A leucine on a helix of UPF0125 protein Lade_1434, from Legionella, marks the site discussed here. With the isoleucine beside it, it forms a hydrophobic patch among charged and polar neighbours. The binder is a nanobody (VHH). All structures and outcomes described here are model predictions, and none has been measured.

Target sequence: MLQVEVIYISQDQRIFHKKLTCPVESTVREVIILSGLYNRHPETKEFAVGIFSKPANLDDPVKQGDRIEVYRPLLIDPKESRRQRAKKKTSVGLSR

Starting nanobody: QVQLQESGGGLVQAGGSLRLSCAASGSISGFDVMGWYRQAPGKQRELVAVIVLGKILYADSVKGRFTISRDNAKNTVYLQMDSLRPEDTAVYYCNAINSSPPGGEYWGQGTQVTVSS

Here is the predicted structure of the unmutated complex.
């Protein structure tokens, strides 16, 4: 049995964090499903995933101690992109 | 919305066999996960066997001795347990997860399995 964890931070900054055990031969996809993330946060289906802040594939096998991370996509539509650029202009004045 | 009911638990001698059944009150054909967990006294609930998107996964401790199967027409999941050992003694729980709306995670009430040496 492998000990792994799944983490996802939703748009409102709430944290889903589940520690679980899974069989050897489990994939990232199967661990995420077993964690209940897709049930709790259906928007996360088809989101990009990573392990320890490095991109991963849903069909990659998991290893002992893996922290699986599910990432919100960068959504770029014309209105949202314009709002994000306005935020960057304001944020550049505040950060660094 | 689905209710799960386990049956088939009981007392058996080491080396013996039991077959657990989990009957669902509705269709299970669209569920992402159907499977079995167990909990011994003083221990955490642990995965025994699951069917995840059609792939069967077993805990290492039961591989080769336990067989999970499902019958979608009967809305039932089975756990055939052979070559039972005293360490298999636990309450066995049926679990199901449906990630499609309306969605849900479901647990049965549990069935006791006791393996005497």
């Amino acid at each position: 049995m492998l000990q792994v964890e799944v983490i996802y931070i939703s748009q409102d900054q709430r944290i889903f964090h589940k520690k679980l055990t899974c069989p050897v031969e489990s994939t990232v996809r199967e661990v995420i499903i077993l964690s209940g993330l897709y049930n709790r946060h259906p928007e996360t289906k088809e989101f990009a995933v990573g392990i320890f802040s490095k991109p991963a594939n849903l069909d990659d096998p998991v290893k002992q101690g893996d922290r699986i991370e599910v990432y919100r996509p960068l959504l770029i539509d014309p209105k949202e992109s314009r709002r994000q650029r306005a935020k960057k202009k304001t944020s550049v004045g505040l950060s660094r | 919305q689905v209710q799960l009911q386990e049956s088939g638990g009981g007392l058996v001698q080491a080396g013996g066999s039991l077959r657990l059944s989990c009957a669902a009150s509705g269709s299970i054909s669209g569920f992402d996960v159907m499977g079995w967990y167990r909990q011994a006294p003083g221990k955490q609930r642990e995965l025994v066997a699951v069917i995840v998107l059609g792939k069967i996964l077993y805990a290492d401790s039961v591989k080769g001795r336990f067989t999970i199967s499902r019958d979608n027409a009967k809305n039932t999941v089975y756990l055939q347990m052979d070559s039972l050992r005293p360490e298999d003694t636990a309450v066995y729980y049926c679990n199901a997860i449906n990630s499609s709306p309306p969605g849900g995670e479901y647990w049965g009430q549990g069935t006791q399995v006791t393996v005497s040496s």

Residues are numbered sequentially along each chain, without an antibody scheme. At the start, binder V33 in CDR1 and V50, V52 and L53 in CDR2 cover the patch, target I33 and L34. Binder K55 and K63 form salt bridges with target E30 and E25, respectively. Binder L47, L57, A59 and D60 meet the target loops around M1 and P23, while CDR3 reaches target Y38, N39 and K45. Each variant mutates the best binder so far, the incumbent, and is compared with it.

L53Y replaces a CDR2 leucine that rests on target I33. If the binder takes on this mutation, its engagement with the target is predicted to be impaired. No reliable pose emerges, so contacts cannot explain the loss, though the ring may be too bulky. The starting design remains the incumbent.

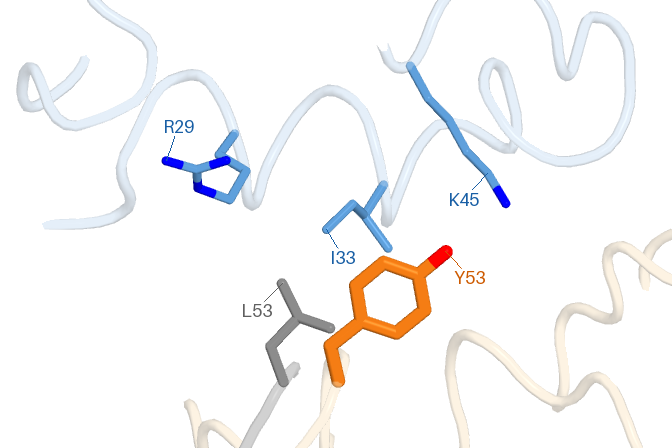
L53Y near target R29, I33 and K45, with the old side chain gray, the new one orange and target residues blue. These views use one predicted model apiece and draw its polar contacts as dashes; the text counts only contacts that most of the models share.

V52I enlarges a CDR2 valine lying against target E30, I33 and L34. Predicted binding improves over the incumbent, and V52I is carried forward. Isoleucine keeps the same partners, and its extra carbon probably fills the space along the helix more completely. Elsewhere, binder V50 leaves target L34, and the backbone hydrogen bond to target N39 passes from binder G104 to N98.

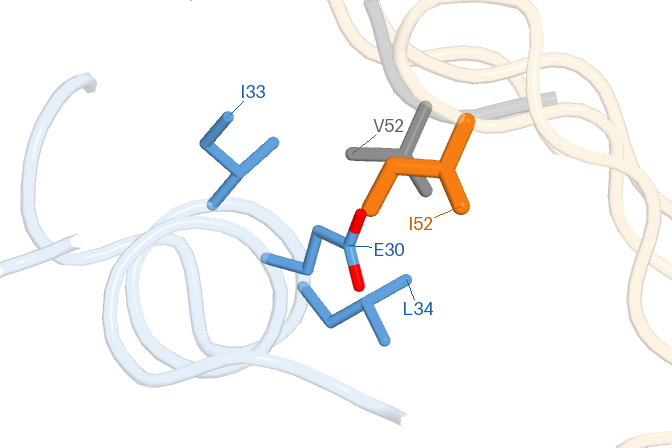
V52I with target E30, I33 and L34.

I97F and G103Y put aromatic rings into CDR3, where I97 only grazes target I33, L34 and N39, and G103 grazes N39. In this variant, recognition of the target is predicted to be far poorer, and the pair is dropped. Y103 lies against target N39 and P42, while F97 merely brushes L34 and N39. Either ring could distort the loop, at a cost that the added packing does not repay.

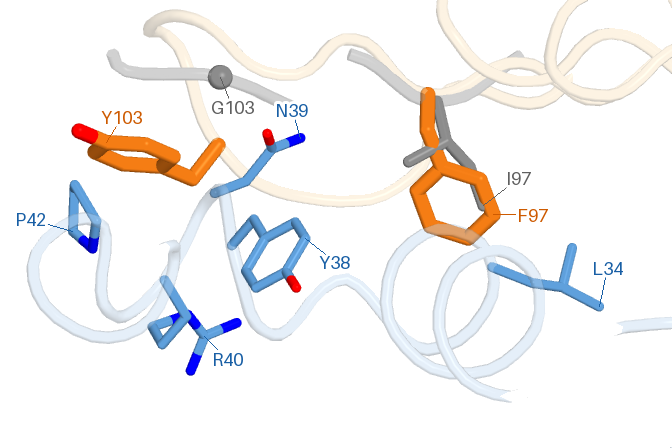
I97F and G103Y with target L34, Y38, N39, R40 and P42, the old binder laid onto the new pose.

K55R and Y58F are conservative CDR2 mutations. K55 lies along target E30, forms a salt bridge with it and hydrogen-bonds to the backbone of target E25; Y58 just reaches target P23. With both mutations, engagement is expected to be enhanced, and both join the incumbent. The contacts are unchanged and do not explain the gain. Arginine's broad guanidinium group may suit the carboxylate and backbone better, but neither mutation is tested alone.

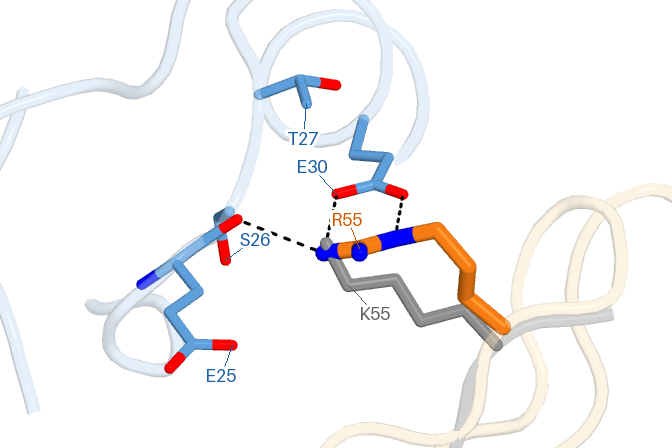
K55R with target E25, S26, T27 and E30.

F58W enlarges the ring at the edge of target P23, and S99E replaces a CDR3 serine resting on target Y38. Computed binding deteriorates versus the incumbent, which stays. W58 remains peripheral, and E99 spreads across target I33, Y38 and K45. Binder L47 and A59 come off target M1, L57 replaces R55 in packing against target E30, and G104 regains its bond to target N39. Partly burying a carboxylate may be costly, though the two mutations are not separated.

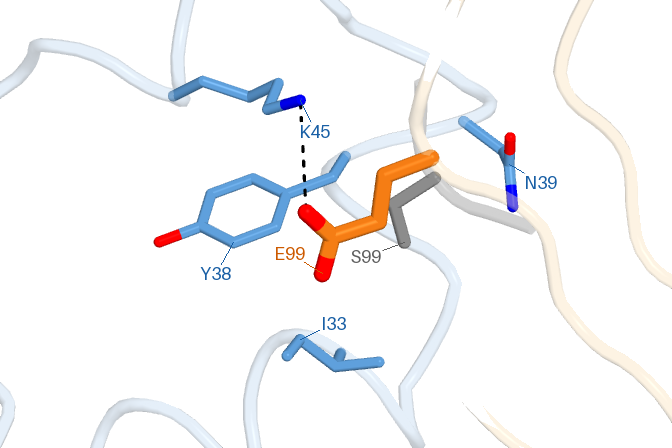
S99E with target I33, Y38, N39 and K45.

I52Y and L53K change adjacent CDR2 residues: I52 covers target E30, I33 and L34, and L53 now leans on target R29 as well as I33. Modelled recognition is much poorer, and neither mutation is kept. The variant cannot be placed with confidence. Tyrosine may crowd the helix, and lysine would bring a positive charge close to target R29.

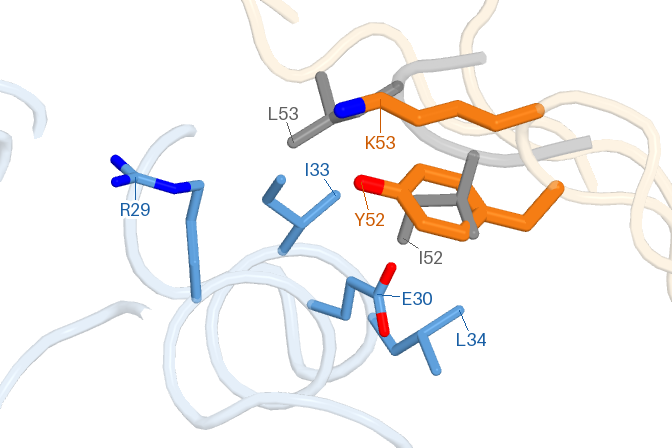
I52Y and L53K with target R29, E30, I33 and L34.

I52M substitutes an unbranched, flexible side chain for the isoleucine on target E30, I33 and L34. If the binder takes on I52M, its engagement is predicted to be severely impaired, so isoleucine stays. Methionine holds E30 and L34 but loses I33. Hydrophobicity alone seems insufficient: valine and isoleucine both branch near the backbone, which may let them span this part of the helix.

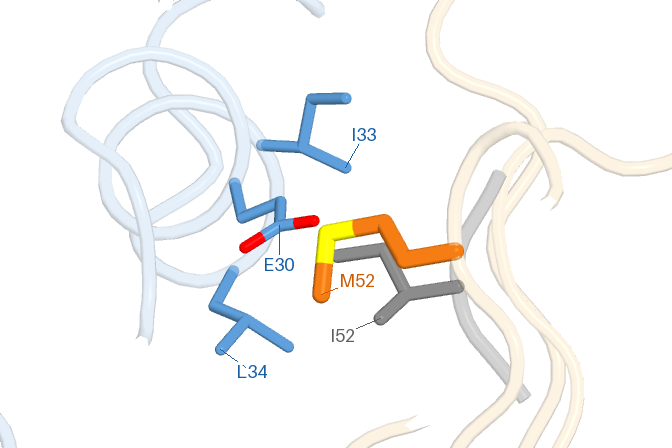
I52M with target E30, I33 and L34.

S100R changes a CDR3 serine that lightly touches target K45. Predicted binding deteriorates sharply, and the incumbent stands. Arginine makes the same marginal contact, so packing offers no explanation. Repulsion between its positive charge and that of the target lysine is plausible.

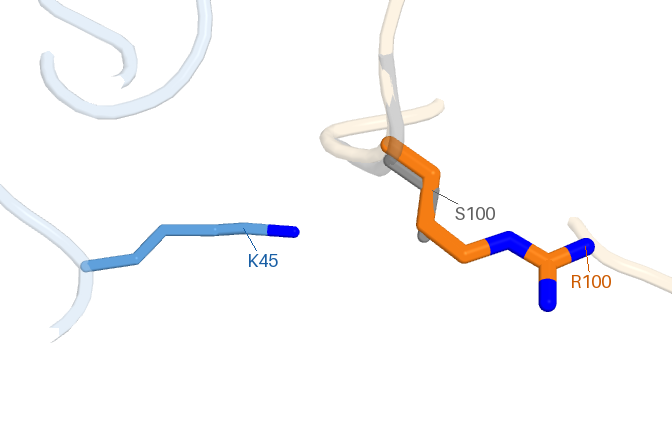
S100R with target K45.

S100D and G104D add acidic groups to CDR3, at positions that skim target K45 and N39, respectively. In this variant, computed recognition is far poorer, and both are discarded. D100 has no stable contact, and D104 still only skims N39. Binder S99 loses target Y38, and binder L47 loses target M1. The added charges or the loss of glycine's flexibility may reshape the loop.

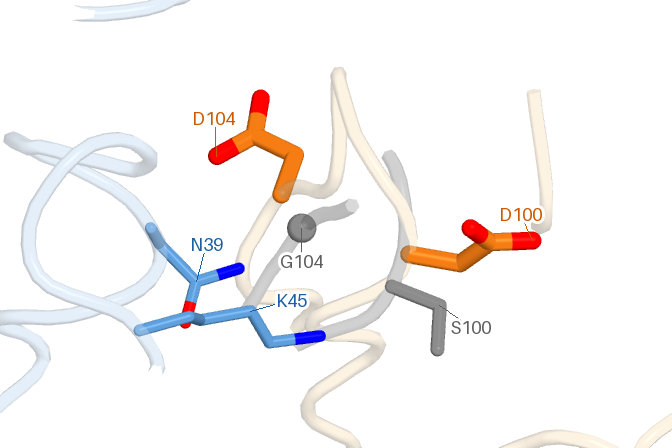
S100D and G104D with target N39 and K45.

L53D puts a short acidic side chain in place of the leucine against target R29 and I33. Engagement is expected to be greatly impaired, and leucine is retained. Aspartate hardly reaches I33 and forms no salt bridge with R29. Binder K63 pairs with target E25, but binder N98 loses its bond to target N39. Together with L53Y, this suggests that the position needs a moderately sized aliphatic group, even with an arginine nearby.

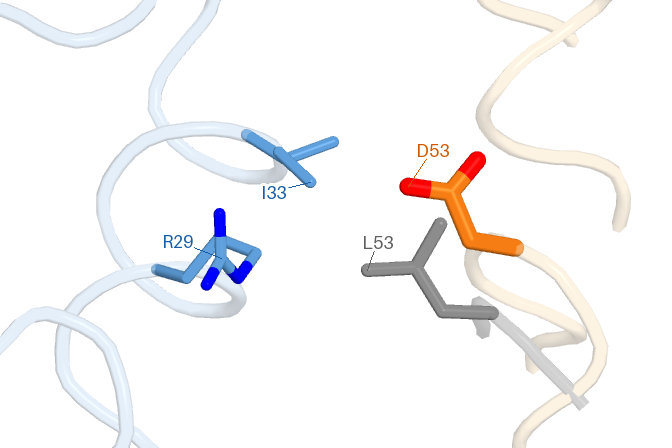
L53D with target R29 and I33.

F58L removes the CDR2 ring that brushes target P23. Modelled binding holds about steady, and the incumbent keeps F58. Leucine brushes P23 too, although binder L47 and A59 no longer pack against target M1, nor R55 against target E30. An aromatic ring appears dispensable at this peripheral position.

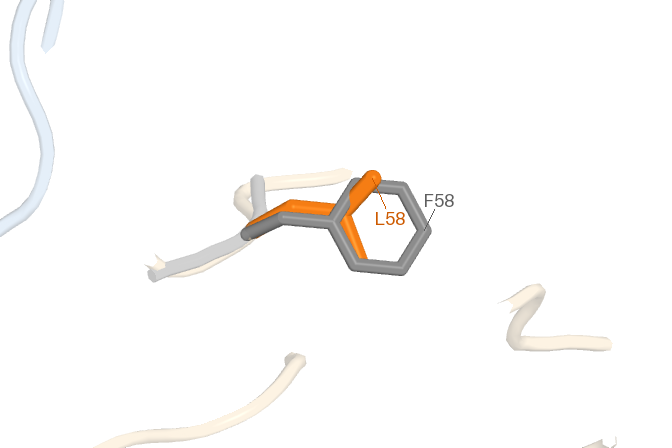
F58L, with no target residue close enough to be drawn.

S99W and G104Y introduce large aromatics into CDR3, where S99 sits against target Y38 and G104 grazes target N39. Recognition is predicted to be much poorer, and the incumbent is unchanged. There is no dependable pose to inspect. Tryptophan may not fit beside Y38, or the loop may need its glycine.

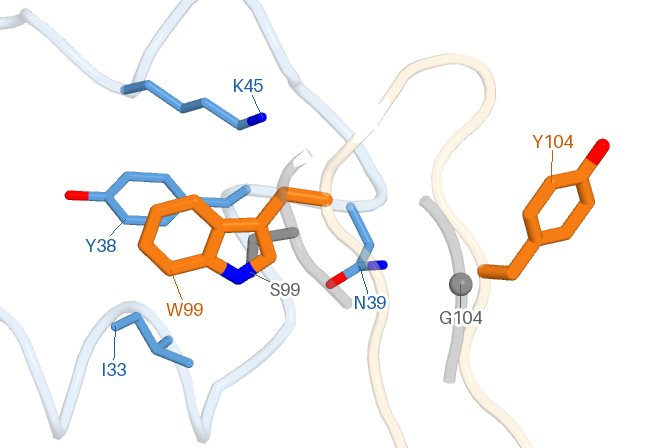
S99W and G104Y with target I33, Y38, N39 and K45.

I52T makes the residue over target E30, I33 and L34 smaller and more polar, while L57G removes the CDR2 side chain resting on target P23. If the binder takes on both, its computed engagement is severely impaired, and neither is adopted. The model finds no convincing placement. Giving up hydrophobic surface at two parts of the site is a likely cause, with each mutation's share unknown.

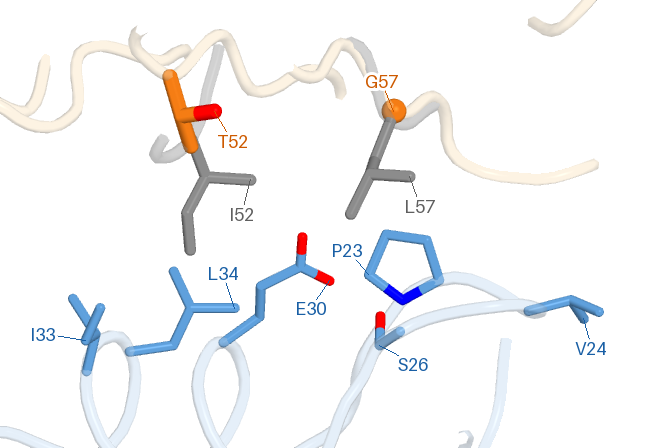
I52T and L57G with target P23, V24, S26, E30, I33 and L34, the variant laid onto the earlier design's pose.

F58W and S100Q alter residues in glancing contact with target P23 and K45, respectively. Predicted binding stays roughly level with the incumbent, which is retained. Both contacts remain slight. Binder L57 again takes over from R55 in packing against target E30, and L47 and A59 leave target M1. Since W58 and these shifts are tolerated here, S99E is the likelier cause of the earlier loss with F58W. Tolerance of neutral glutamine also fits a charge explanation for S100R.

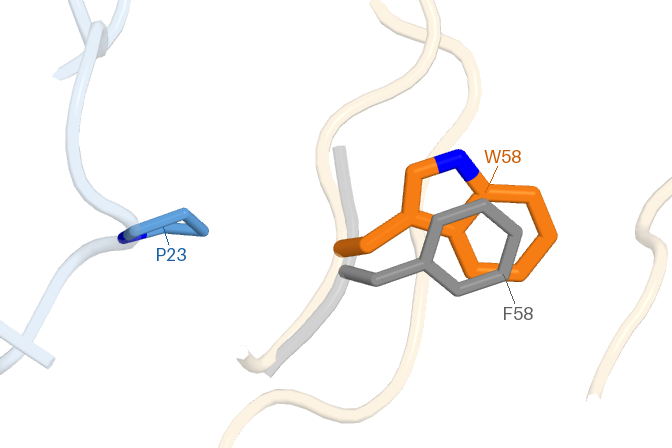
F58W with target P23.

I52T is next paired with F58D, changing the isoleucine on target E30, I33 and L34 and the phenylalanine bordering target P23. In this variant, recognition is expected to be far poorer, and the pair is set aside. No trustworthy pose is obtained. Both I52T variants fare badly, hinting that a hydroxyl suits the hydrophobic patch poorly, but each carries another drastic mutation.

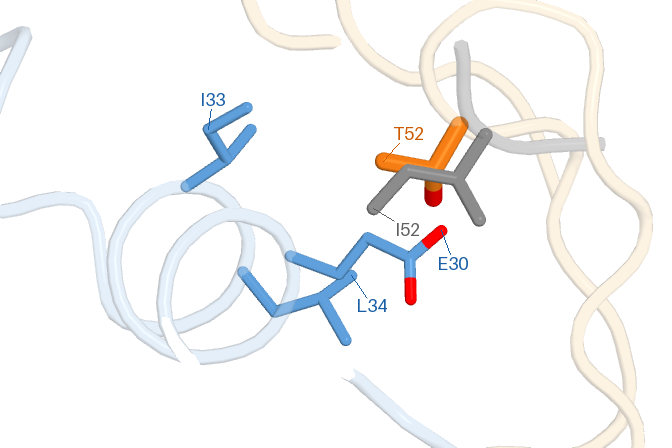
I52T with target E30, I33 and L34.

S99T adds a methyl group to the CDR3 serine against target Y38. With this mutation, engagement is predicted to be enhanced, and the variant becomes the incumbent. Threonine keeps Y38 and gains hydrogen bonding to target K45, including a backbone bond. Its branch may steady the loop and orient the hydroxyl, without the charge of glutamate or the bulk of tryptophan.

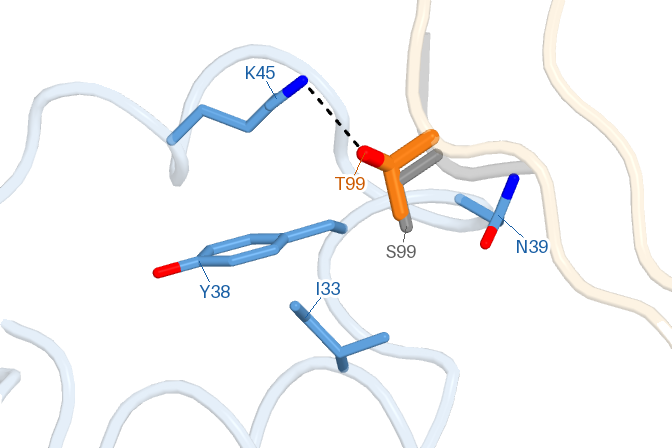
S99T with target I33, Y38, N39 and K45.

L57W enlarges the CDR2 leucine that lies on target P23. Computed binding falls far below the incumbent's, so leucine stays. Tryptophan keeps P23 and also reaches target M1, which leaves the loss unexplained by contacts. Accommodating the rigid indole may strain the surrounding interface.

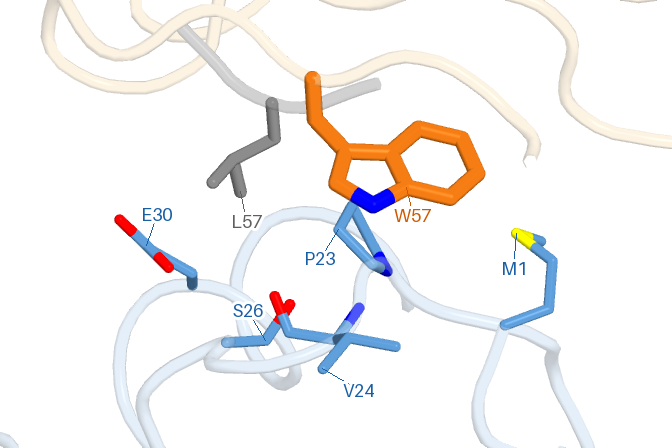
L57W with target M1, P23, V24, S26 and E30.

G103S gives a small polar side chain to a CDR3 glycine at the fringe of target N39. Modelled recognition is essentially intact, and the incumbent keeps its glycine. Serine touches N39 just as lightly, while binder G104 gains a backbone hydrogen bond to it. The position seems to have room for a small side chain without profiting from one.

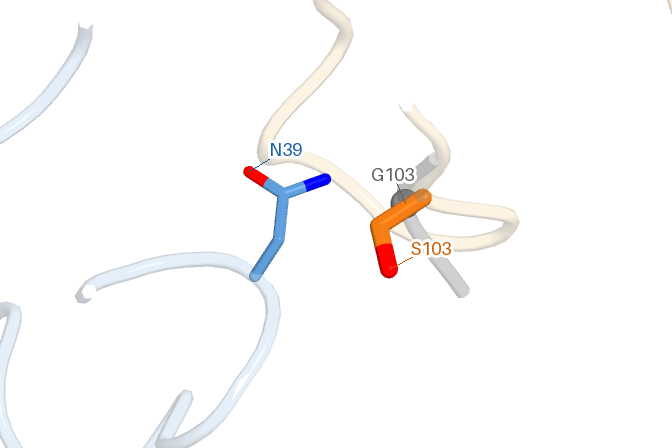
G103S with target N39.

L57I moves the branch point of the side chain on target P23 without changing its size. If the binder takes on L57I, its engagement is expected to be greatly impaired, and the mutation is not kept. Isoleucine still meets P23, but binder L47 loses its packing on target M1, as does R55 on target E30. Similar losses are tolerated with F58L, so they are an incomplete explanation. The results at position 57 suggest a need for leucine's particular shape.

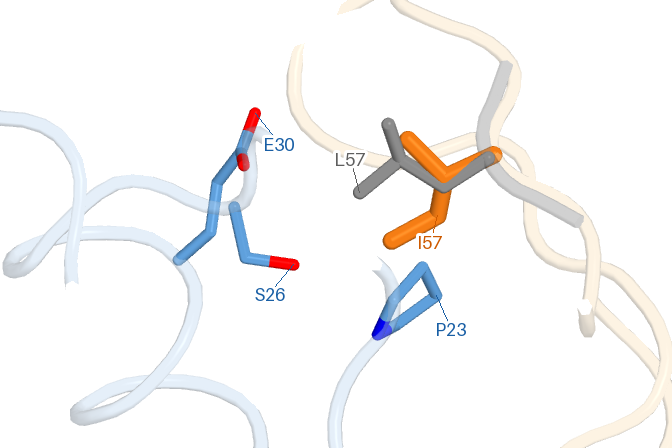
L57I with target P23, S26 and E30.

The best design overall carries V52I, K55R, Y58F and S99T. It is predicted to bind far better than the starting nanobody, and its interface is modelled with confidence.

Final nanobody: QVQLQESGGGLVQAGGSLRLSCAASGSISGFDVMGWYRQAPGKQRELVAVIILGRILFADSVKGRFTISRDNAKNTVYLQMDSLRPEDTAVYYCNAINTSPPGGEYWGQGTQVTVSS

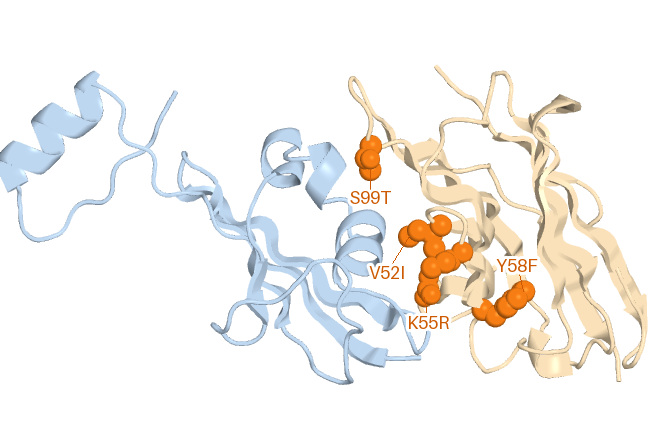
The whole final complex, with the target pale blue, the binder pale orange and side chains that differ from the start as orange spheres.

Against this target, the predictions favor closely fitted aliphatic side chains over I33 and L34: isoleucine at binder position 52 and leucine at 53, supported by V33 and I97. Beside them, they favor leucine at 57 on target P23 and a long positive side chain at 55, arginine in the best design, linking target E30 and the E25 backbone. Binder L47, A59 and D60 hold target M1. In CDR3, they favor a small, polar threonine at 99 against target Y38 and K45, with binder N98 making a backbone hydrogen bond to target N39.

Binder position 58 appears to accept several hydrophobic residues, while 100 tolerates glutamine and 103 serine. The predictions disfavor methionine at 52, tyrosine or aspartate at 53, tryptophan or isoleucine at 57, and arginine at 100. On the less direct evidence of paired mutations, they also argue against polar or aromatic residues at 52 and against adding acids or large rings to CDR3, even where these make new contacts.